Mutating a nanobody against SecB

The target was the protein-export protein SecB from Ignatzschineria: MSETNQTNEVNQENQASFDILRIYTKNVSLESPSTPEIFKMEVQPEIQIQLSNEEREIEPGIHEVALKVTVTAKSEDKIMFIAEVEQAGLFQLVNFPAEQLQAIRGGYCPNILYPYARQSLDNLISKGGFPPVILSPINFEAVYAERQAQMRADAENMDA

The starting nanobody, numbered sequentially like the target, was: QVQLVESGGGVVQPGRSLRLSCAASGSSGFIINMGWYRQAPGKQRELVASIFEAIDLTNYADSVKGRFTISRDNSKNTMYLQMNSLKPEDTAVYYCYAVGATIASYEEEDLYVYWGQGTQVTVSS

Predicted structure:
């Protein structure tokens, strides 16, 4: 084997590599169970957001990360709408240590996906005939960091 | 349930400063971030500044960058927005917000957005 081939193999084995291969929507849904009567109500809705993140390695070094965002709007215990988007991406994640890989899939990749999901949610809500809903900024690296900090605090309390 | 109370709004001349305060009370899971939105008459509510303490991240709208500063005190119960070099286009109702989270299951969170009632800022000669 030539030195050039061996050098190329060593360089590839030593380098961490991140790449976005594809971004796509897996699912969208809108339910408006109280229409048309809900349009006559003059109340501000209560907004609840549910987040779910799933990761799977489909081939060595290639991961699907899927972020599901569900927005539920209620008024006086009646559901105005439930809007849900499952936004996914294929990511090439090669030569990362396990702790870094976990943080990339759990925080960094969802951060990349969220703006796409937010735009789709805004579109769905508008198509439902509802006024715009302000979706607060969400940073999934911050969500990941707070979860890790909570887990460390819980472990320390149990040891005491 | 988190309750947010804003204060510090008022009427000021261009070029002057105001400091807004947002006091948080109650508890529900953990707080991911806090910040400020504003809404001028006839316009959509826009993000002004946000703070994510766990990752030492602050963000600002381009229109306020360099003039406004967001901070929290060590107690994490009060957030501030220092607004310097105020301009007429800063006239708006300013709302503080907080994003709280509770863990529902593995990699599943319920998020709750809490809003204050708003405080008026008017910049005019």

All structures and binding effects described here were computed, and would need to be confirmed by experiment.

Mutant 1. F30L/E107I came out behind the starting design in the prediction. In the nanobody's CDR1, F30 had rested on SecB's helical residue E146, while E107 in CDR3 had formed a backbone hydrogen bond with SecB's N53. The mutant could not be placed reliably on the target, leaving its contacts unknown and the responsible mutation unidentified.

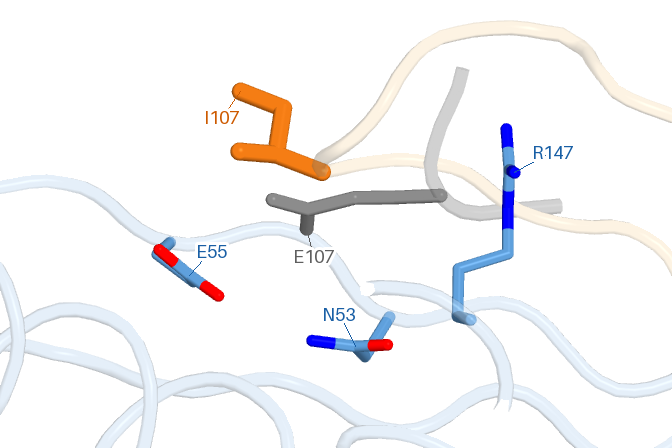
E107I near SecB's N53, E55 and R147, with the old side chain in gray, the new one in orange and target residues in blue. In every panel, a dashed line is a polar contact in that particular model; the text goes by what most predictions agree on, which may be fewer bonds.

Mutant 2. With I103E/E109T, the prediction fell behind the running best, still the starting design. Both CDR3 residues had engaged SecB's R147, I103 by packing and E109 by a salt bridge, and E109 had also paired with the backbone of SecB's L51. The mutant moved the negative charge and shortened the side chain at 109, but no dependable pose emerged to show which mattered.

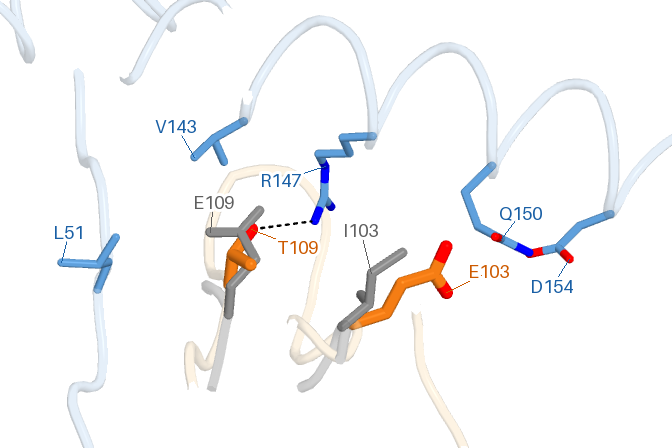
I103E/E109T beside SecB's L51, V143, R147, Q150 and D154.

Mutant 3. F52H, in CDR2, came out behind in the prediction. The phenyl ring had lain against SecB's P137, N139 and A142, where a loop leads into the helix. The new pose was uncertain, but histidine is smaller and more polar, which suggested that this patch preferred a hydrophobic ring.

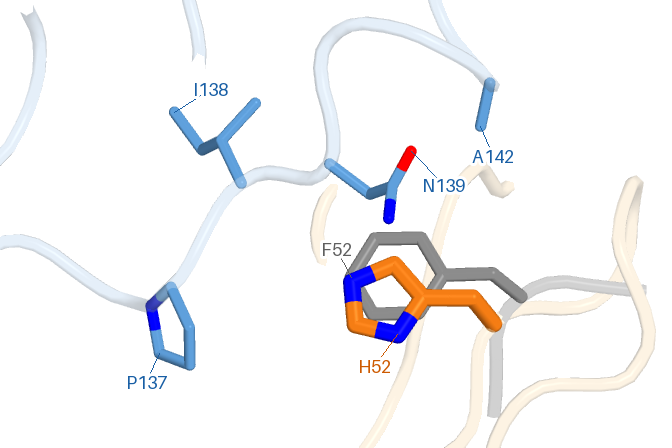
F52H next to SecB's P137, I138, N139 and A142.

Mutant 4. The prediction placed A54G/I103P behind the running best. A54 in CDR2 had touched SecB's E146, and I103 had packed against its R147. Glycine removes a side chain and loosens the backbone, whereas proline constrains it. Either might have disturbed a binding loop, and the model offered no trustworthy arrangement to tell them apart.

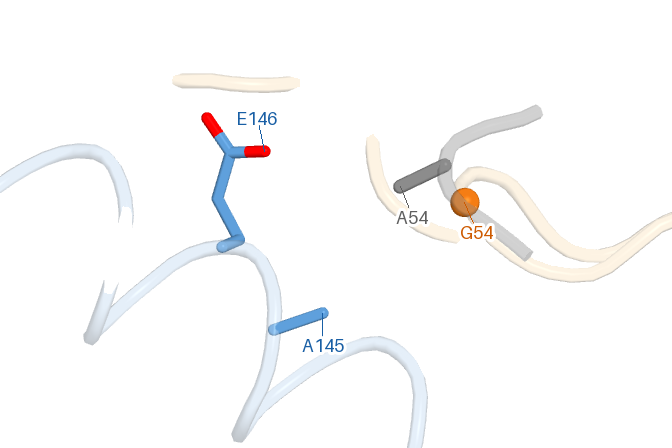
A54G alongside SecB's A145 and E146.

Mutant 5. N33W/L111M finished behind in the prediction. N33 in CDR1 had hydrogen-bonded to the backbone of SecB's P137. L111 in CDR3 had paired with the backbone of SecB's I49 and nestled among its I49, L51 and I138. Tryptophan may have been too bulky, or flexible methionine a poorer fit than leucine, but the position of the mutant remained unresolved.

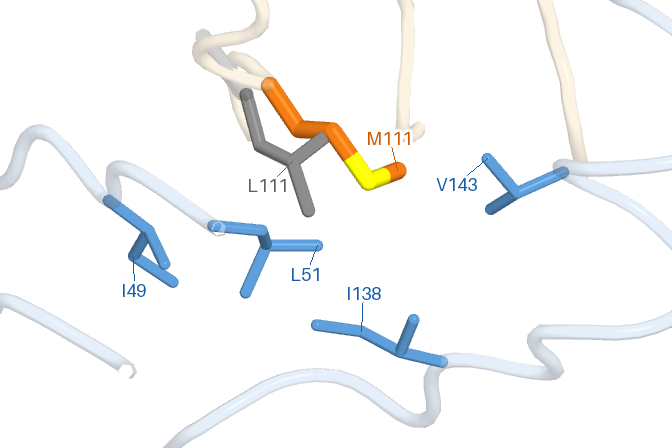
L111M, with the mutant laid onto the earlier design's pose, among SecB's I49, L51, I138 and V143.

Mutant 6. For I103L/D110Y, the predicted result was again behind the running best. I103 had leaned on SecB's R147, while D110 in CDR3 had only grazed its I49 and Q50. No convincing complex was obtained. Each replacement of I103 had come with a second mutation, so these results did not establish that isoleucine was required.

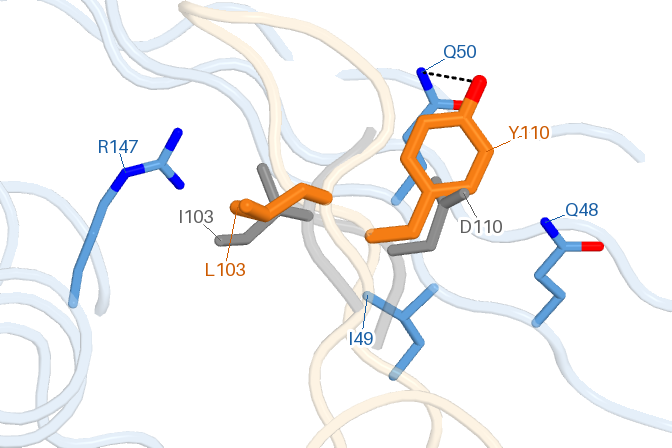
I103L/D110Y near SecB's Q48, I49, Q50 and R147.

Mutant 7. V113Q came out ahead in the prediction and became the running best. Valine at this CDR3 position had simply packed against SecB's S136. Glutamine reached SecB's I49 and L135 as well, and hydrogen-bonded to the backbone of I134 and S136 and to the S136 side chain. Its longer, amide-tipped side chain probably suited the free polar groups of this target loop. Elsewhere, the nanobody's E107 gained packing against SecB's R147.

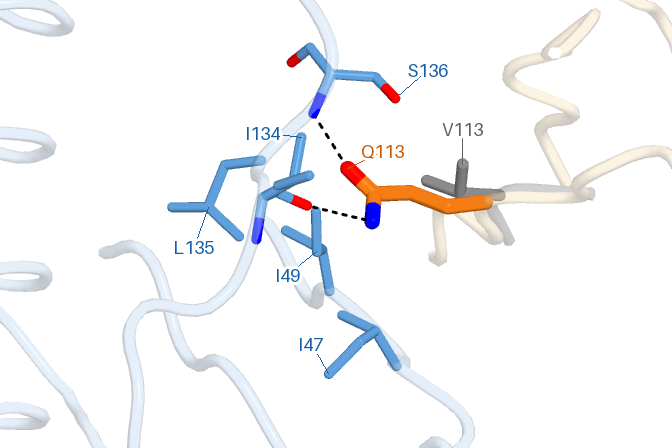
V113Q with SecB's I47, I49, I134, L135 and S136.

Mutant 8. I55V, in CDR2, landed behind the running best in the prediction. Both isoleucine and valine packed against E141 and A142 of the SecB helix, so the contacts did not explain the difference. Valine, one carbon smaller, may have covered that surface less fully.

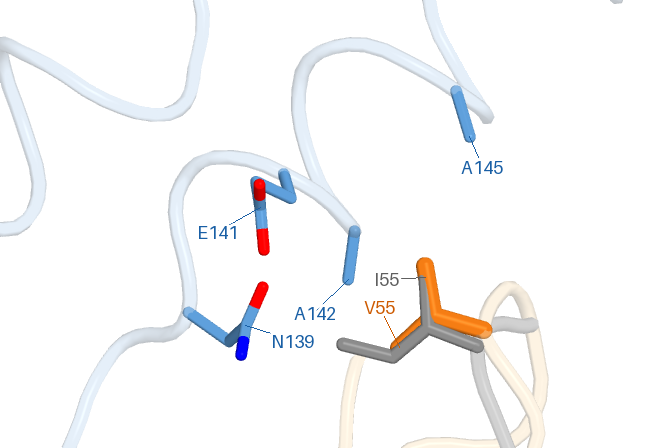
I55V beside SecB's N139, E141, A142 and A145.

Mutant 9. I32E/A54Y came out far behind in the prediction, with no reliable pose. I32 in CDR1 had packed against SecB's V143 and E146, and A54 by now only brushed its A145. Placing a carboxylate between a hydrophobic residue and another acid was a plausible cause, although the added tyrosine could also have contributed.

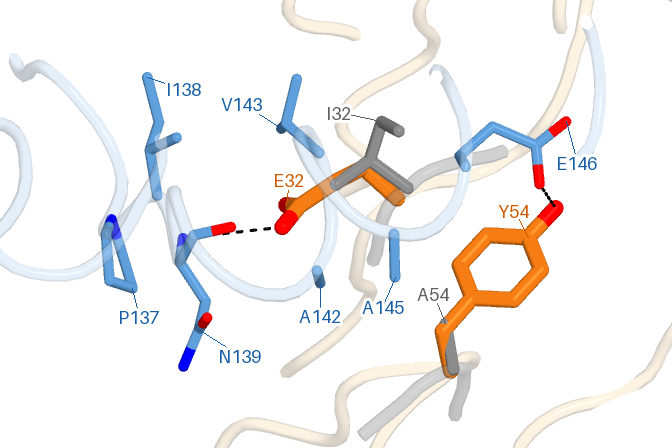
I32E/A54Y near SecB's P137, I138, N139, A142, V143, A145 and E146.

Mutant 10. A54R moved ahead in the prediction and was carried forward with V113Q. Where alanine had scarcely reached SecB's A145, arginine packed along A145 and E146 and formed a salt bridge with E146. The benefit probably came from combining reach with a complementary charge, which neither glycine nor tyrosine had offered.

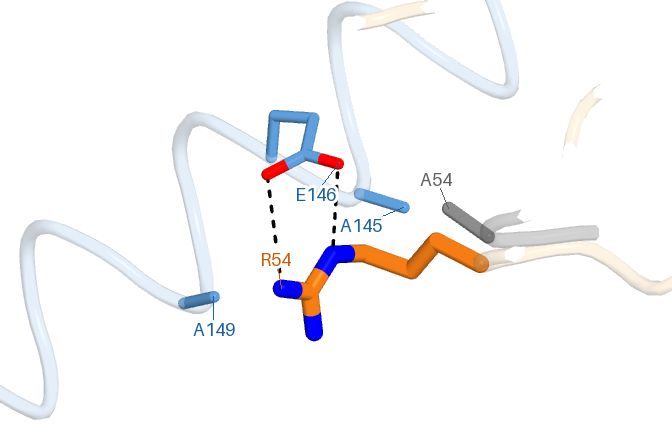
A54R next to SecB's A145, E146 and A149.

Mutant 11. E109V came out about level in the prediction and was not kept. Valine gave up the salt bridge with SecB's R147 but packed against that residue, retaining the contact with its V143 and the backbone bond to its L51. Among other adjustments, the nanobody's Y106 gained a backbone hydrogen bond to SecB's R147, and Q113 lost its bond to the target's S136 side chain. The salt bridge thus appeared replaceable, so its loss alone was an unlikely explanation for mutant 2.

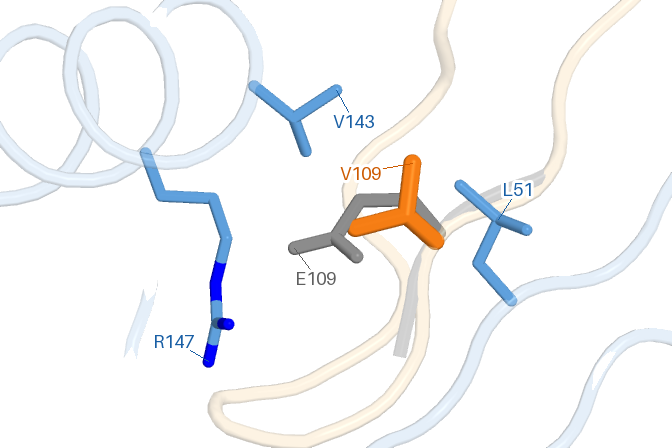
E109V with SecB's L51, V143 and R147.

Mutant 12. After E107W, the prediction was essentially unchanged, and the running best stood. Glutamate had bonded to the backbone of SecB's N53 but sat near the like charge of its E55. Tryptophan removed both features and merely skimmed the target's L51, S52, N53 and R147, while the nanobody's Y106 gained a backbone bond to R147. These gains and losses may have cancelled.

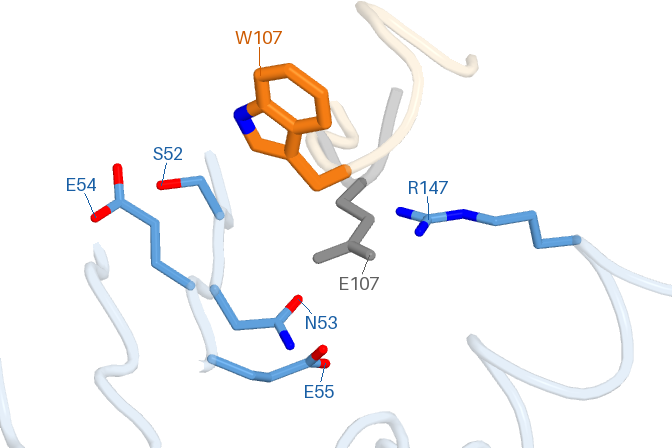
E107W near SecB's S52, N53, E54, E55 and R147.

Mutant 13. N33E dropped behind in the prediction. The hydrogen bond to the backbone of SecB's P137 disappeared, and glutamate found no stable partner. The pose shifted: the nanobody's F52 left SecB's P137 and N139, and its E53 approached the like-charged E146 of the target. Despite some new contacts from the nanobody's R54 and I55, the larger, charged residue seemed to unsettle the surrounding fit.

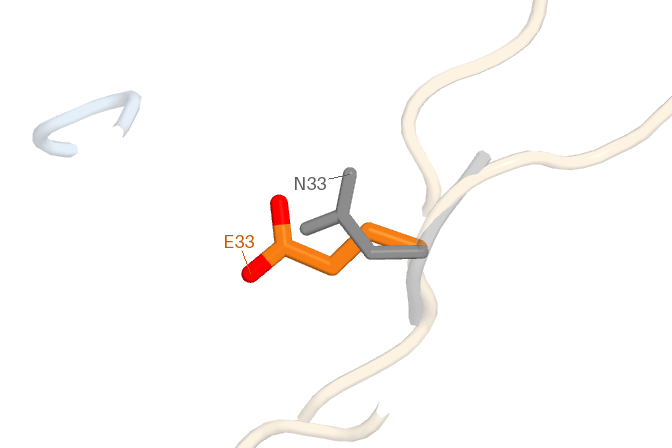
N33E, with the old binder laid onto the new pose and no target residue close enough to be drawn.

Mutant 14. The prediction put A101M/D110I ahead, and both CDR3 mutations joined the running best. A101 had made no consistent contact, whereas methionine reached V143 and E146 on the SecB helix. D110 had hydrogen-bonded to Q50 of the target strand, and isoleucine packed against Q48 instead. The added hydrophobic contact apparently outweighed the losses, which included L111's packing on SecB's I49 and Q113's bond to its S136 side chain. Neither mutation was tested alone.

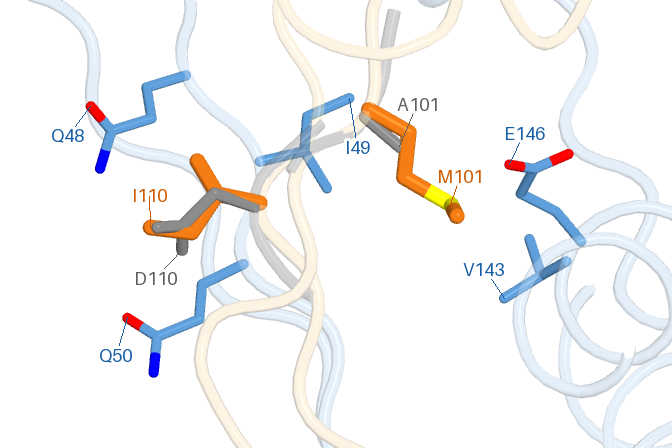
A101M/D110I among SecB's Q48, I49, Q50, V143 and E146.

Mutant 15. I32V/L57P fell far behind in the prediction. I32 had covered SecB's A142 and V143, but valine reached only A142. L57 in CDR2 had lightly touched SecB's N139, and proline made no lasting contact. The nanobody's F52 also lost its packing against the target's P137. Thinner coverage of the helix, a CDR2 distorted by proline, or both could have been responsible.

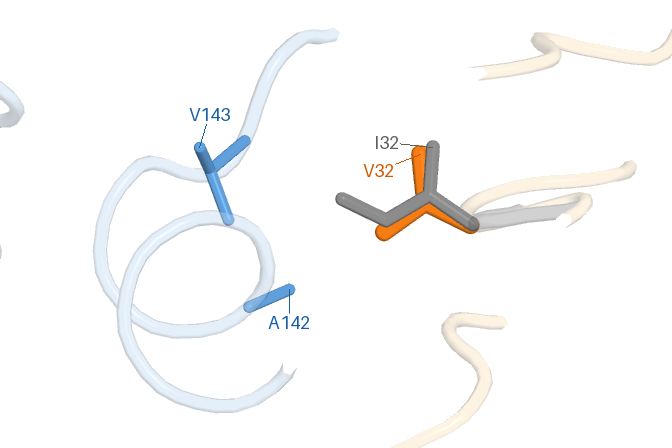
I32V beside SecB's A142 and V143.

Mutant 16. E107N drew roughly level with the running best in the prediction and was not retained. Asparagine preserved the backbone bond to SecB's N53 and removed the charge near its E55, but no longer packed against its R147. The nanobody's I55 also lost contact with SecB's E141. Relieving the repulsion was apparently not enough to give a net gain.

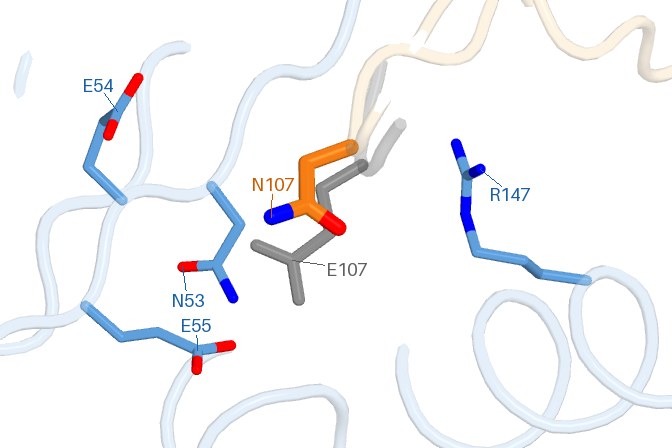
E107N near SecB's N53, E54, E55 and R147.

Mutant 17. I32F came out neither ahead nor behind in the prediction, so isoleucine stayed. The ring kept the contacts with SecB's A142 and V143 and extended to E146, while the nanobody's N33 lost its bond to the backbone of the target's P137. Position 32 therefore seemed to tolerate a larger hydrophobic residue without profiting from it.

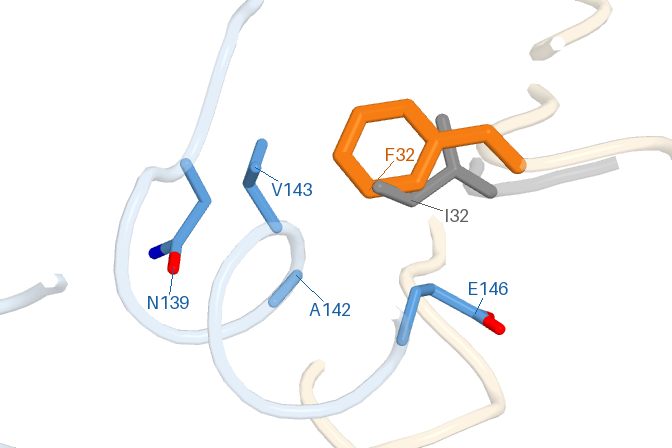
I32F with SecB's N139, A142, V143 and E146.

Mutant 18. E107N/Y112N came out ahead in the prediction and became the running best. N107 kept the backbone pairing with SecB's N53 and added hydrogen bonds to that residue's backbone and to the target's E54. Also in CDR3, N112 hydrogen-bonded to SecB's Q48, against which tyrosine had only packed. The nanobody's Y106 gained a backbone bond to SecB's R147, and N33 lost its bond to the target's P137. Because E107N alone had made little difference, the gain probably depended on Y112N, either by itself or in combination.

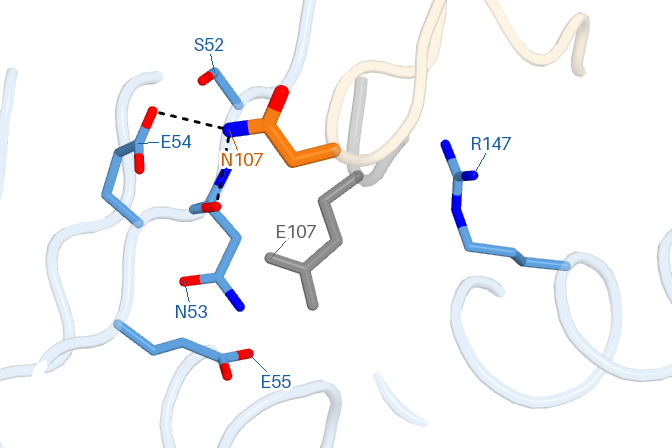
E107N beside SecB's S52, N53, E54, E55 and R147.

The best design overall carried A54R/A101M/E107N/D110I/Y112N/V113Q. It came out far ahead of the start in the prediction, with a confidently modelled interface. Its sequence was: QVQLVESGGGVVQPGRSLRLSCAASGSSGFIINMGWYRQAPGKQRELVASIFERIDLTNYADSVKGRFTISRDNSKNTMYLQMNSLKPEDTAVYYCYAVGMTIASYNEEILNQYWGQGTQVTVSS

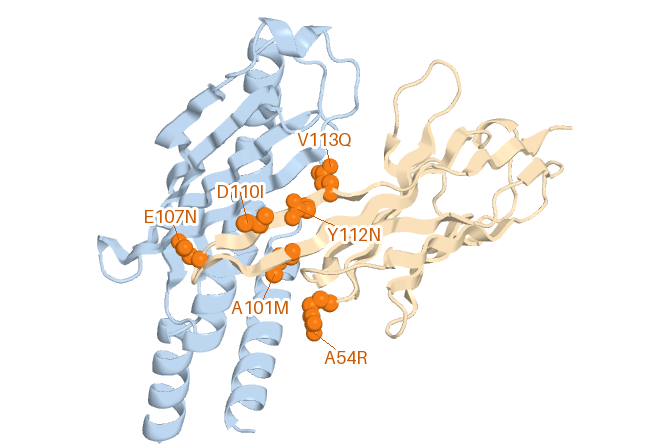
The whole final complex, with SecB in pale blue, the nanobody in pale orange and the side chains that differ from the start as orange spheres.

The predictions favored a binder that engaged a strand, a loop and a helix of SecB together. Along the strand, nanobody residues 107, 109 and 111 paired backbone to backbone with the target's N53, L51 and I49. Leucine at 111 supplied hydrophobic packing, and small amides at 107 and 112, together, suited the target's E54 and Q48. Isoleucine at 110 also lay against Q48, while 109 accepted either glutamate or valine.

At the target loop, the predictions favored glutamine at 113 to bond with the backbone of I134 and S136, and phenylalanine at 52 over P137. The nanobody's Y37, R45, L47, Y97 and W115 also covered this loop but were never varied. On the helix, the favored pattern was sizeable hydrophobic residues at nanobody positions 32, 55 and 101 around SecB's A142 and V143, with arginine at 54 opposite its E146. F30 and I103 extended that packing toward the target's Q150.

The clearest changes to avoid, according to the predictions, were histidine at 52, shortening the side chain at 55 and an acid at 33, even though the hydrogen bond from N33 itself appeared dispensable. A smaller or acidic residue at 32, proline at 57 and replacements at 30, 103 or 111 also warranted caution, although each had been tested only alongside another mutation.